Target: small ribosomal subunit protein bS16, from Bacteria (possibly a single domain of it): MTVIRLTRIGRKKKPFYRVVVTDSRKRRDGGWIESIGYYNPLSEPKDIKIDKERLNYWKGVGAKMSERVEKLSQKA
Starting design, a nanobody (VHH) numbered sequentially along the chain shown: QVQLVESGGGLVQPGGSLRLSCAASGSIFSLNDHGWYRQAPGKQRELVAHILFNGITNYADSVKGRFTISRDNAKNTVYLQMNSLKPEDTAVYYCNEARGLRSLYPGGPPRSYSSWGQGTQVTVSS

Modelled complex:
């Protein structure tokens, strides 16, 4: 199953996330199919970017968004 | 799919400089991480430098202060400026686009979650 989820790249107390399309069977810190955005929760204002065309493509072919990505996509 | 094309290698005298380029296509360049790796005859491939999509860089100790990784998102190109070259820098240099978090893999990310260029030869000799 193809999923759209967050993967963390920041240090402990300094989270930074990328929004990725991946296979749900892979480890969450493993590889991804495509990187389509990012989320920096520590910036002011919070810095959220999701490429809408790539997001819509993957949704259209059946990819599932995680709850966190779904909420972020509404704000981006 | 993702294609990476290295250029800029060649023969140079010790103390000289070279600038490697890696043109990328088939991905959203600005959202991916990139790196330079090298492999000398009889040695394992090793990390030289990498740059995260948010601009954070990291270098092997052997090249710190001499090499600079950079990129130009408008040209979908990543660079390696190599100054003060030494015979020990002689190797085939490979560009990598990583699809995983561990840009610090000793030999680089596996092909299943990365894309690699064909390599460009750098030779430093007197």
């Amino acid at each position: 199953m193809t999923v759209i989820r967050l993967t963390r790249i920041g240090r402990k107390k300094k989270p930074f996330y990328r929004v990725v399309v991946t296979d749900s069977r892979k480890r969450r810190d493993g590889g991804w199919i495509e990187s389509i955005g990012y989320y920096n929760p520590l910036s002011e204002p919070k810095d959220i970017k999701i490429d809408k065309e790539r997001l819509n493509y993957w949704k259209g072919v059946g990819a599932k968004m995680s709850e966190r990505v779904e909420k972020l996509s509404q704000k981006a | 799919q993702v294609q990476l094309v290295e250029s800029g290698g060649g023969l140079v005298q010790p103390g000289g400089s070279l600038r490697l380029s890696c043109a990328a296509s088939g991905s959203i360049f600005s959202l991916n991480d990139h790196g330079w790796y090298r492999q000398a005859p009889g040695k394992q491939r090793e990390l030289v430098a990498h740059i995260l999509f948010n601009g954070i860089t990291n270098y092997a100790d052997s090249v710190k202060g001499r090499f600079t990784i950079s990129r130009d998102n408008a040209k979908n190109t990543v660079y390696l400026q190599m100054n003060s070259l030494k015979p020990e820098d002689t190797a085939v240099y490979y560009c990598n686009e990583a699809r995983g978090l561990r840009s610090l893999y000793p030999g680089g990310p596996p092909r299943s979650y990365s894309s690699w260029g064909q390599g460009t030869q750098v030779t430093v000799s007197s």

Every structure, contact and outcome on this page came from computer modelling, and none has been checked in the laboratory.

## Trial 1: S30I

This mutant carried one change in CDR1, S30I, made in the starting design. It was predicted to bind worse than the start, which stayed the current lead. In the starting model S30 had no lasting contact with the target, so no known interaction was given up. The mutant complex could not be modelled with confidence, leaving the position of I30 unknown. The contacts therefore do not explain the result.

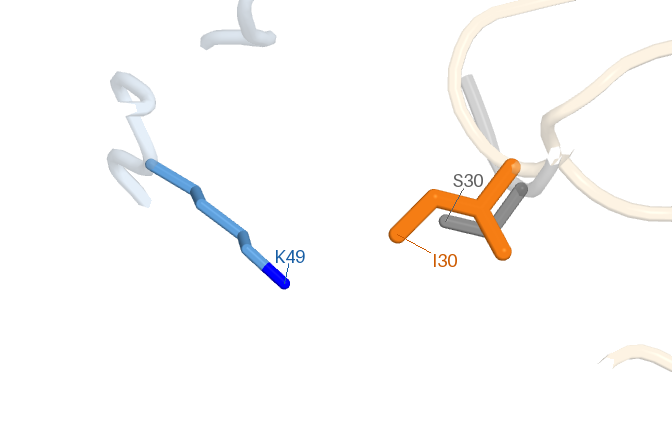
S30I laid onto the earlier design's pose, with target residue K49; the old side chain is gray, the new one orange and the target blue. Here and below, any dashes link polar atoms that lie close in one sampled model; the text counts only contacts that most of the models share.

## Trial 2: L101D

L101D replaced a greasy residue in CDR3 with an acidic one. The mutant outperformed the start in silico and became the current lead. L101 had made only glancing contact with the target's T7, R18, D29 and W32, and D101 made no lasting contact in the new model. Little was lost, then, but no new interaction accounts for the gain. One possible reason is that a charged side chain is more at ease than leucine in a spot where the target offers so little to bury it.

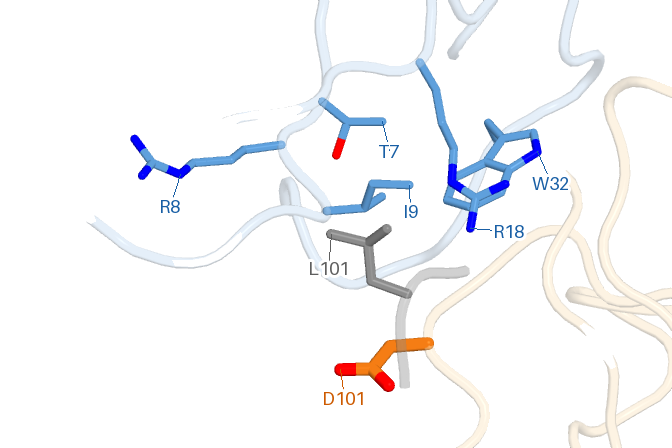
L101D in CDR3, with target residues T7, R8, I9, R18 and W32.

## Trial 3: F53I/N58I

Two CDR2 changes were made together, F53I and N58I, on top of L101D. This mutant was predicted to bind better than the current lead and replaced it, so both changes were carried forward. F53 had lain against the target's I9, F16, R18 and Y38; I53 kept the first three and let go of Y38. Position 58 had no lasting contact before or after.

The binder also settled into a somewhat different pose. S30 gained a hydrogen bond to K49, and L31 now touched K49 and D51 while losing its backbone hydrogen bond to S35 and its contacts with S35 and I36. The smaller isoleucine may simply fit the shifted pose well, but the two changes were not tested apart.

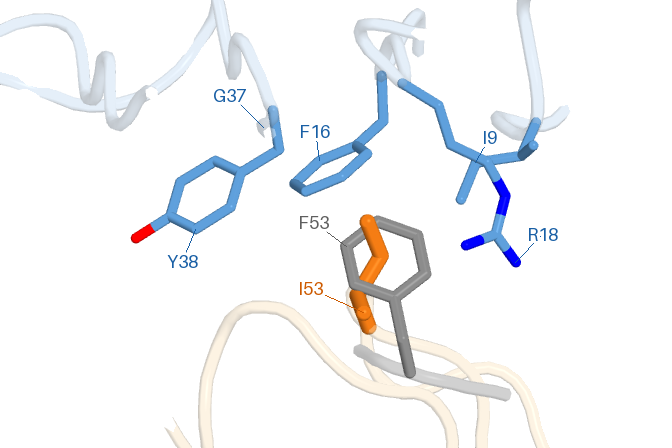
F53I in CDR2, with target residues I9, F16, R18, G37 and Y38.

## Trial 4: I28D/R99E

This mutant paired I28D in CDR1 with R99E in CDR3. It was predicted to bind far worse, and the current lead stayed in place. There, I28 rested against the target's D51. R99 formed salt bridges with E34 and D51, and its backbone hydrogen-bonded to W32 and S35, although its charge also sat near the like charge of R54.

No confident model of the mutant emerged. Both changes brought negative charge towards acidic target residues, so repulsion is a likely cause, but the pair cannot show which change mattered more.

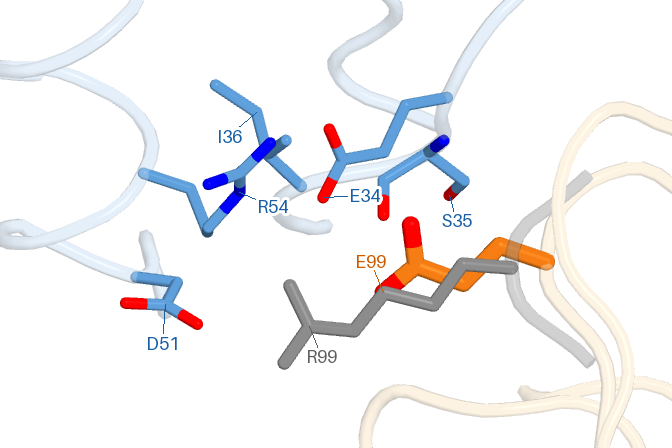
R99E laid onto the earlier design's pose, with target residues E34, S35, I36, D51 and R54.

## Trial 5: L31R/D101P

L31R in CDR1 was combined with D101P in CDR3. The mutant underperformed the current lead by a wide margin in silico and was dropped. In the lead, L31 nestled against the target's G37, Y38, K49 and D51, while the side chain of D101 hydrogen-bonded to the backbone of W32 and also lay against that residue.

The mutant's own contacts are unknown, as its pose was not confident. Arginine would bring positive charge close to K49, and proline has no side-chain group to replace the aspartate's hydrogen bond. Either could have hurt, and the trial does not separate them.

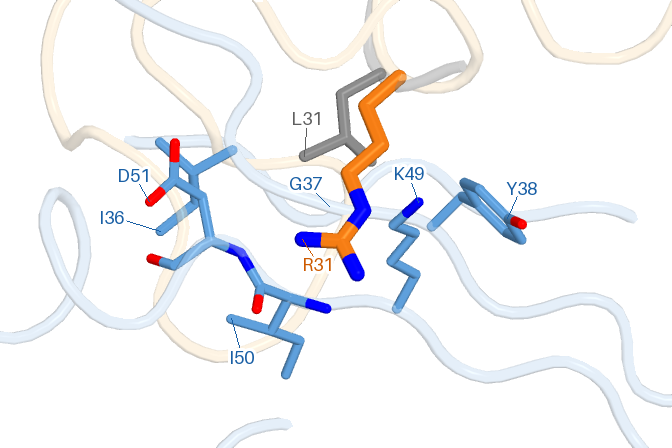
L31R laid onto the earlier design's pose, with target residues I36, G37, Y38, K49, I50 and D51.

## Trial 6: I53G

I53G was a single change in CDR2, removing the whole side chain at this position. It was predicted to bind far worse than the current lead, which was kept. I53 had been in contact with the target's I9, F16 and R18, and glycine has nothing with which to fill that space. The mutant gave no trustworthy pose, but the loss of a greasy contact is a reasonable explanation, and here no second change confuses the picture.

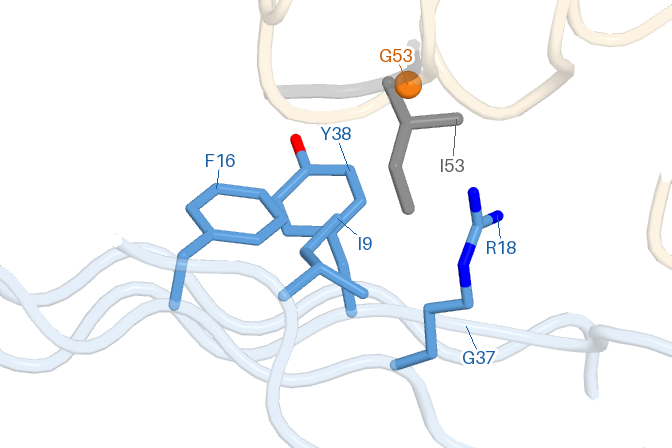
I53G laid onto the earlier design's pose, with target residues I9, F16, R18, G37 and Y38.

## Trial 7: L52F/R99E

L52F in CDR2 was tried together with R99E in CDR3. The outcome was again a far worse predicted binder, and neither change was kept. L52 only grazed the target's R18 in the current lead, whereas R99 held the salt bridges to E34 and D51. Reversing the charge at 99 would be expected to turn that attraction into repulsion. The model of the mutant was not confident, however, and any effect of the larger phenylalanine remains hidden.

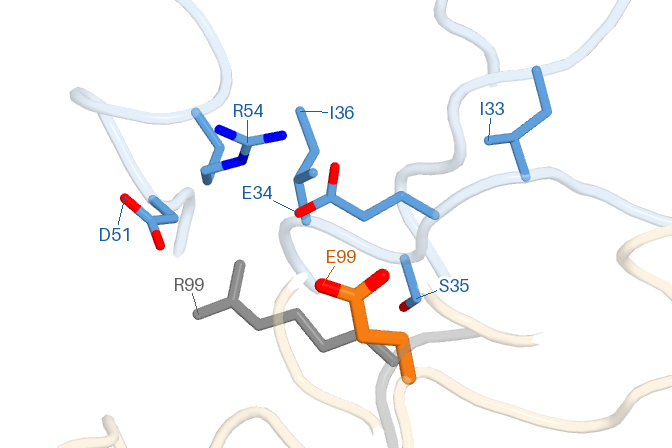
R99E laid onto the earlier design's pose, with target residues I33, E34, S35, I36, D51 and R54.

## Trial 8: N54P

This mutant had one CDR2 change, N54P. In silico it underperformed the current lead badly, so N54 was retained. The asparagine side chain had hydrogen-bonded to the backbone of the target's I9 and sat against both I9 and F16. P54 kept only the contact with F16, and neighboring I53 lost its own contact with I9. Proline's side chain cannot form hydrogen bonds, which probably contributed to the drop.

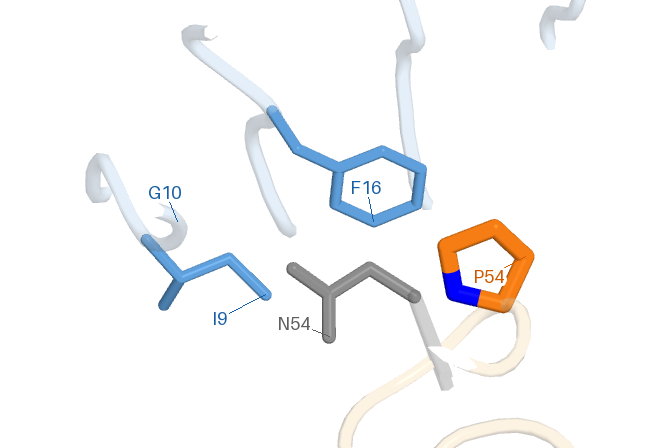
N54P in CDR2, with target residues I9, G10 and F16.

## Trial 9: N54R

N54R placed a long, positively charged side chain at the same CDR2 position. The mutant was predicted to bind far worse, and the current lead did not change. As with proline, contact with the target's F16 survived while the hydrogen bond and packing at I9 disappeared. I53 picked up a contact with Y38, which evidently did not make up for the loss. Arginine can form hydrogen bonds, but it is much larger than asparagine, and its size may have kept it from taking over the same role.

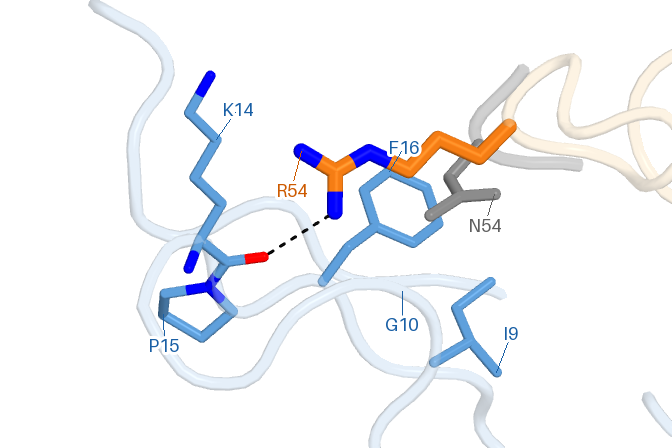
N54R in CDR2, with target residues I9, G10, K14, P15 and F16.

## Trial 10: D101L

D101L restored the starting design's leucine in CDR3, now against the background of the current lead. It was predicted to bind far worse, so D101 stayed. The aspartate's hydrogen bond to the backbone of the target's W32 was gone, and L101 merely brushed G31 and W32.

The pose moved as well. R102 gained contact with W32, but R99 lost its salt bridge and packing with E34 and its backbone hydrogen bond with S35. Leucine's nonpolar side chain cannot stand in for the aspartate's hydrogen bond, which may be part of the reason.

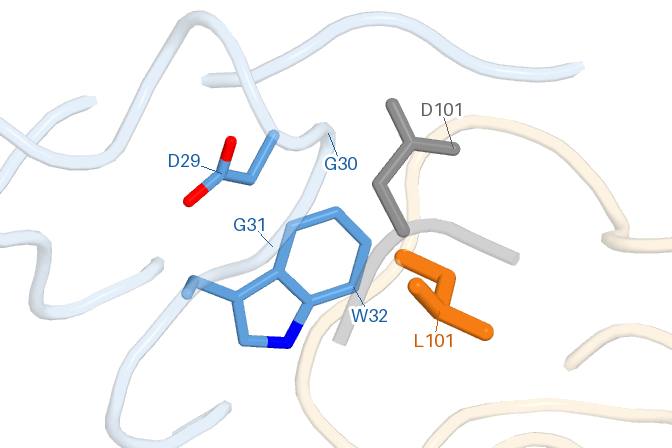
D101L, with the old binder laid onto the new pose and target residues D29, G30, G31 and W32.

## Trial 11: L31R/R99E

This mutant joined L31R in CDR1 to R99E in CDR3. It was predicted to bind far worse than the current lead and was not carried forward. Both positions were well used in the lead: L31 against the target's G37, Y38, K49 and D51, and R99 in its salt bridges with E34 and D51. The changes would put positive charge near K49 and negative charge near the two acids, so unfavorable charge pairing is the likely theme. The pose was not confident, and the two contributions cannot be told apart.

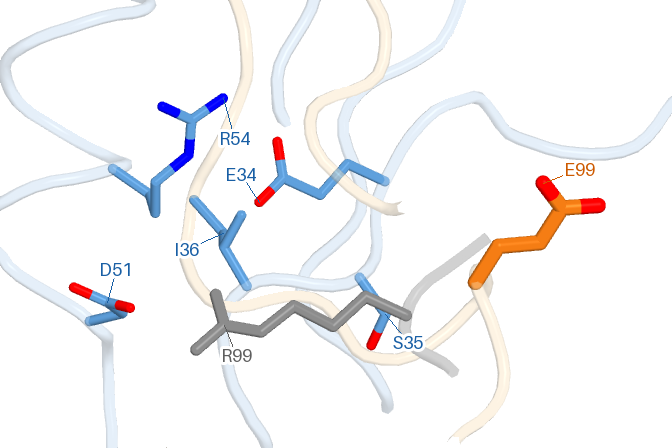
R99E laid onto the earlier design's pose, with target residues E34, S35, I36, D51 and R54.

## Trial 12: I53Y/D101P

I53Y in CDR2 accompanied D101P in CDR3. The mutant fell far behind the current lead in silico, and both original residues were kept. I53 had lain against the target's I9, F16 and R18, and D101 had its side-chain hydrogen bond to the backbone of W32. Tyrosine is bulkier and more polar than isoleucine, and proline cannot supply the lost hydrogen bond. Without a confident model, it is unclear how much each change counted.

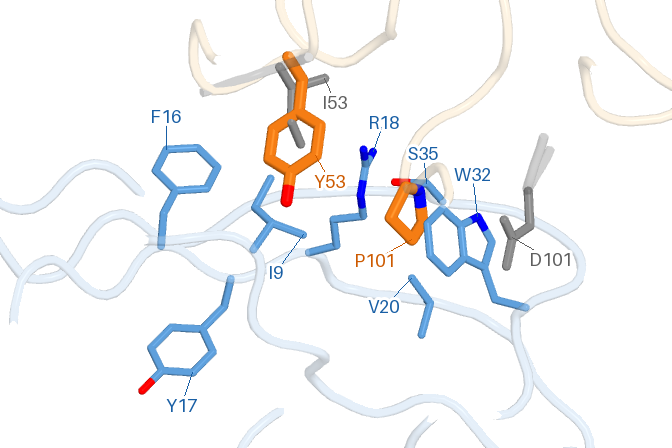
I53Y and D101P laid onto the earlier design's pose, with target residues I9, F16, Y17, R18, V20, W32 and S35.

## Trial 13: D101L/L104M

D101L returned, this time with a second CDR3 change, L104M. The mutant was predicted to bind worse, and the current lead held. L101 only skimmed the target's G30, having lost the aspartate's contacts with W32. L104 had lightly touched G30 and W32, while M104 found no lasting contact.

In the shifted pose, R99 lost its salt bridge with D51 and Y113 its contact with E34. The missing hydrogen bond at 101 again offers a plausible reason, in keeping with D101L alone, while the part played by L104M is unclear.

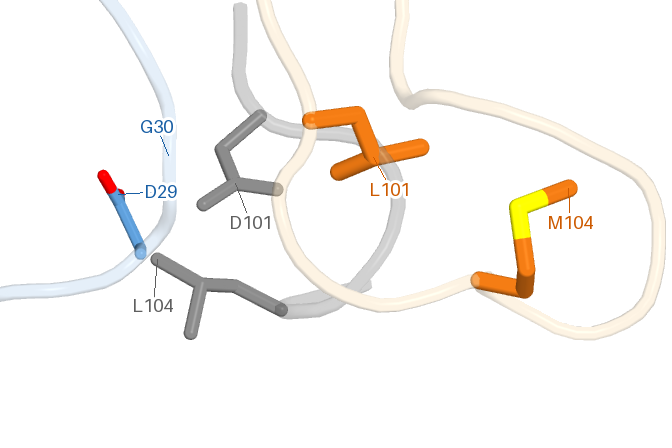
D101L and L104M, with the old binder laid onto the new pose and target residues D29 and G30.

## Trial 14: L31H

L31H was a single change in CDR1. It was predicted to bind far worse than the current lead, so L31 remained. The leucine had contacts with the target's G37, Y38, K49 and D51. Histidine is more polar and probably a poorer match for that largely greasy role, though the lack of a confident pose means its actual contacts are not known.

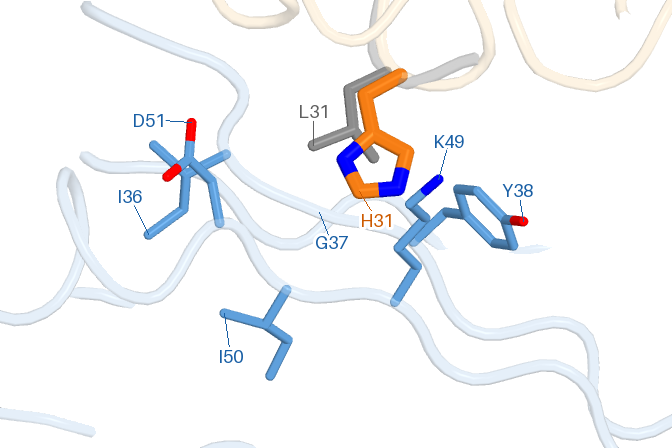
L31H laid onto the earlier design's pose, with target residues I36, G37, Y38, K49, I50 and D51.

## Trial 15: S30I/L52I

S30I in CDR1 was made together with L52I in CDR2. This mutant outperformed the current lead in silico and took its place, carrying both changes forward. S30 had been hydrogen-bonded to the target's K49; I30 gave that up and lay against Y38 and K49 instead. I52 still made only light contact, now with I9 as well as R18.

The added greasy contact at 30 may have helped, but L52I was never tested alone. S30I had been predicted to hurt the starting design, so its value may depend on the pose adopted since then.

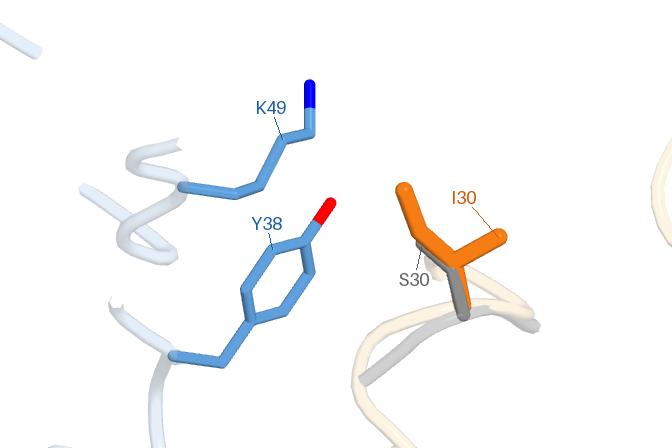
S30I in CDR1, with target residues Y38 and K49.

## Trial 16: L31F/D101H

L31F in CDR1 was combined with D101H in CDR3. The mutant was predicted to bind far worse, and the current lead was unchanged. F31 was not short of contacts: it touched the target's S35, I36, G37, Y38 and K49 and gained a backbone hydrogen bond to S35, losing only D51. H101, by contrast, lay against G30 and lost the aspartate's hydrogen bond to the backbone of W32.

The pose shifted, and R99 lost its salt bridge and packing with E34 and its backbone bond with S35, as it had with D101L alone. That points towards position 101, though the pair leaves this unproven.

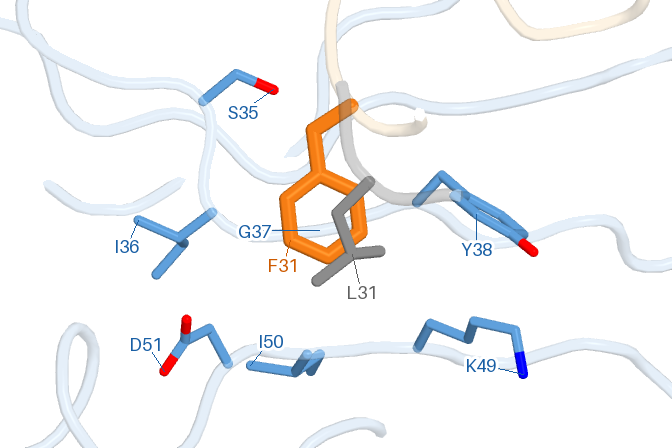
L31F in CDR1, with target residues S35, I36, G37, Y38, K49, I50 and D51.

## Final design

The overall best was the mutant from Trial 15, which carries S30I/L52I/F53I/N58I/L101D relative to the start. It was predicted to bind far better than the starting design, and its interface was modelled with confidence.

Final sequence: QVQLVESGGGLVQPGGSLRLSCAASGSIFILNDHGWYRQAPGKQRELVAHIIINGITIYADSVKGRFTISRDNAKNTVYLQMNSLKPEDTAVYYCNEARGDRSLYPGGPPRSYSSWGQGTQVTVSS

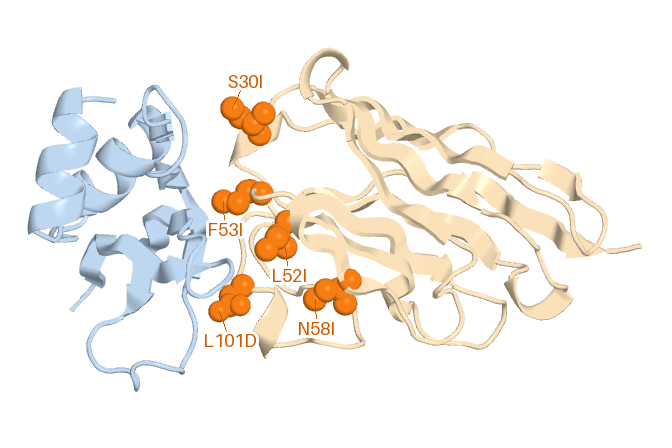
The whole final complex, with the target in pale blue, the binder in pale orange and the side chains that differ from the start as orange spheres.

## What this target wants from a binder

The predictions favor a binder that presents a mix of greasy and charged side chains, each in its place. In CDR2, position 53 favors isoleucine against the target's I9, F16 and R18. Glycine alone was far worse, while tyrosine failed only in company, and the step from phenylalanine came with N58I. Next to it, N54 appears hard to replace, since both proline and arginine lost its contact with I9.

In CDR1, position 31 favors leucine beside G37, Y38, K49 and D51. Histidine alone was far worse; arginine and phenylalanine also fared badly, but only in pairs. Isoleucine at 30 looks useful in the final pose, with the doubt that its effect reversed between backgrounds and that it arrived with L52I.

In CDR3, D101 is favored for its side-chain hydrogen bond to the backbone of W32. Leucine there was far worse by itself in the improved pose, and proline and histidine did poorly in pairs. R99 suits the acidic E34 and D51, and every pair containing R99E was far worse, although that change was never isolated. D33, which forms a salt bridge with R18, and Y113, which touches I33 and E34, were never varied, so their importance is only suggested by the model.

What to avoid, on these predictions, is negative charge facing E34 and D51, an emptied position 53, and the loss of the polar contacts made by N54 and D101.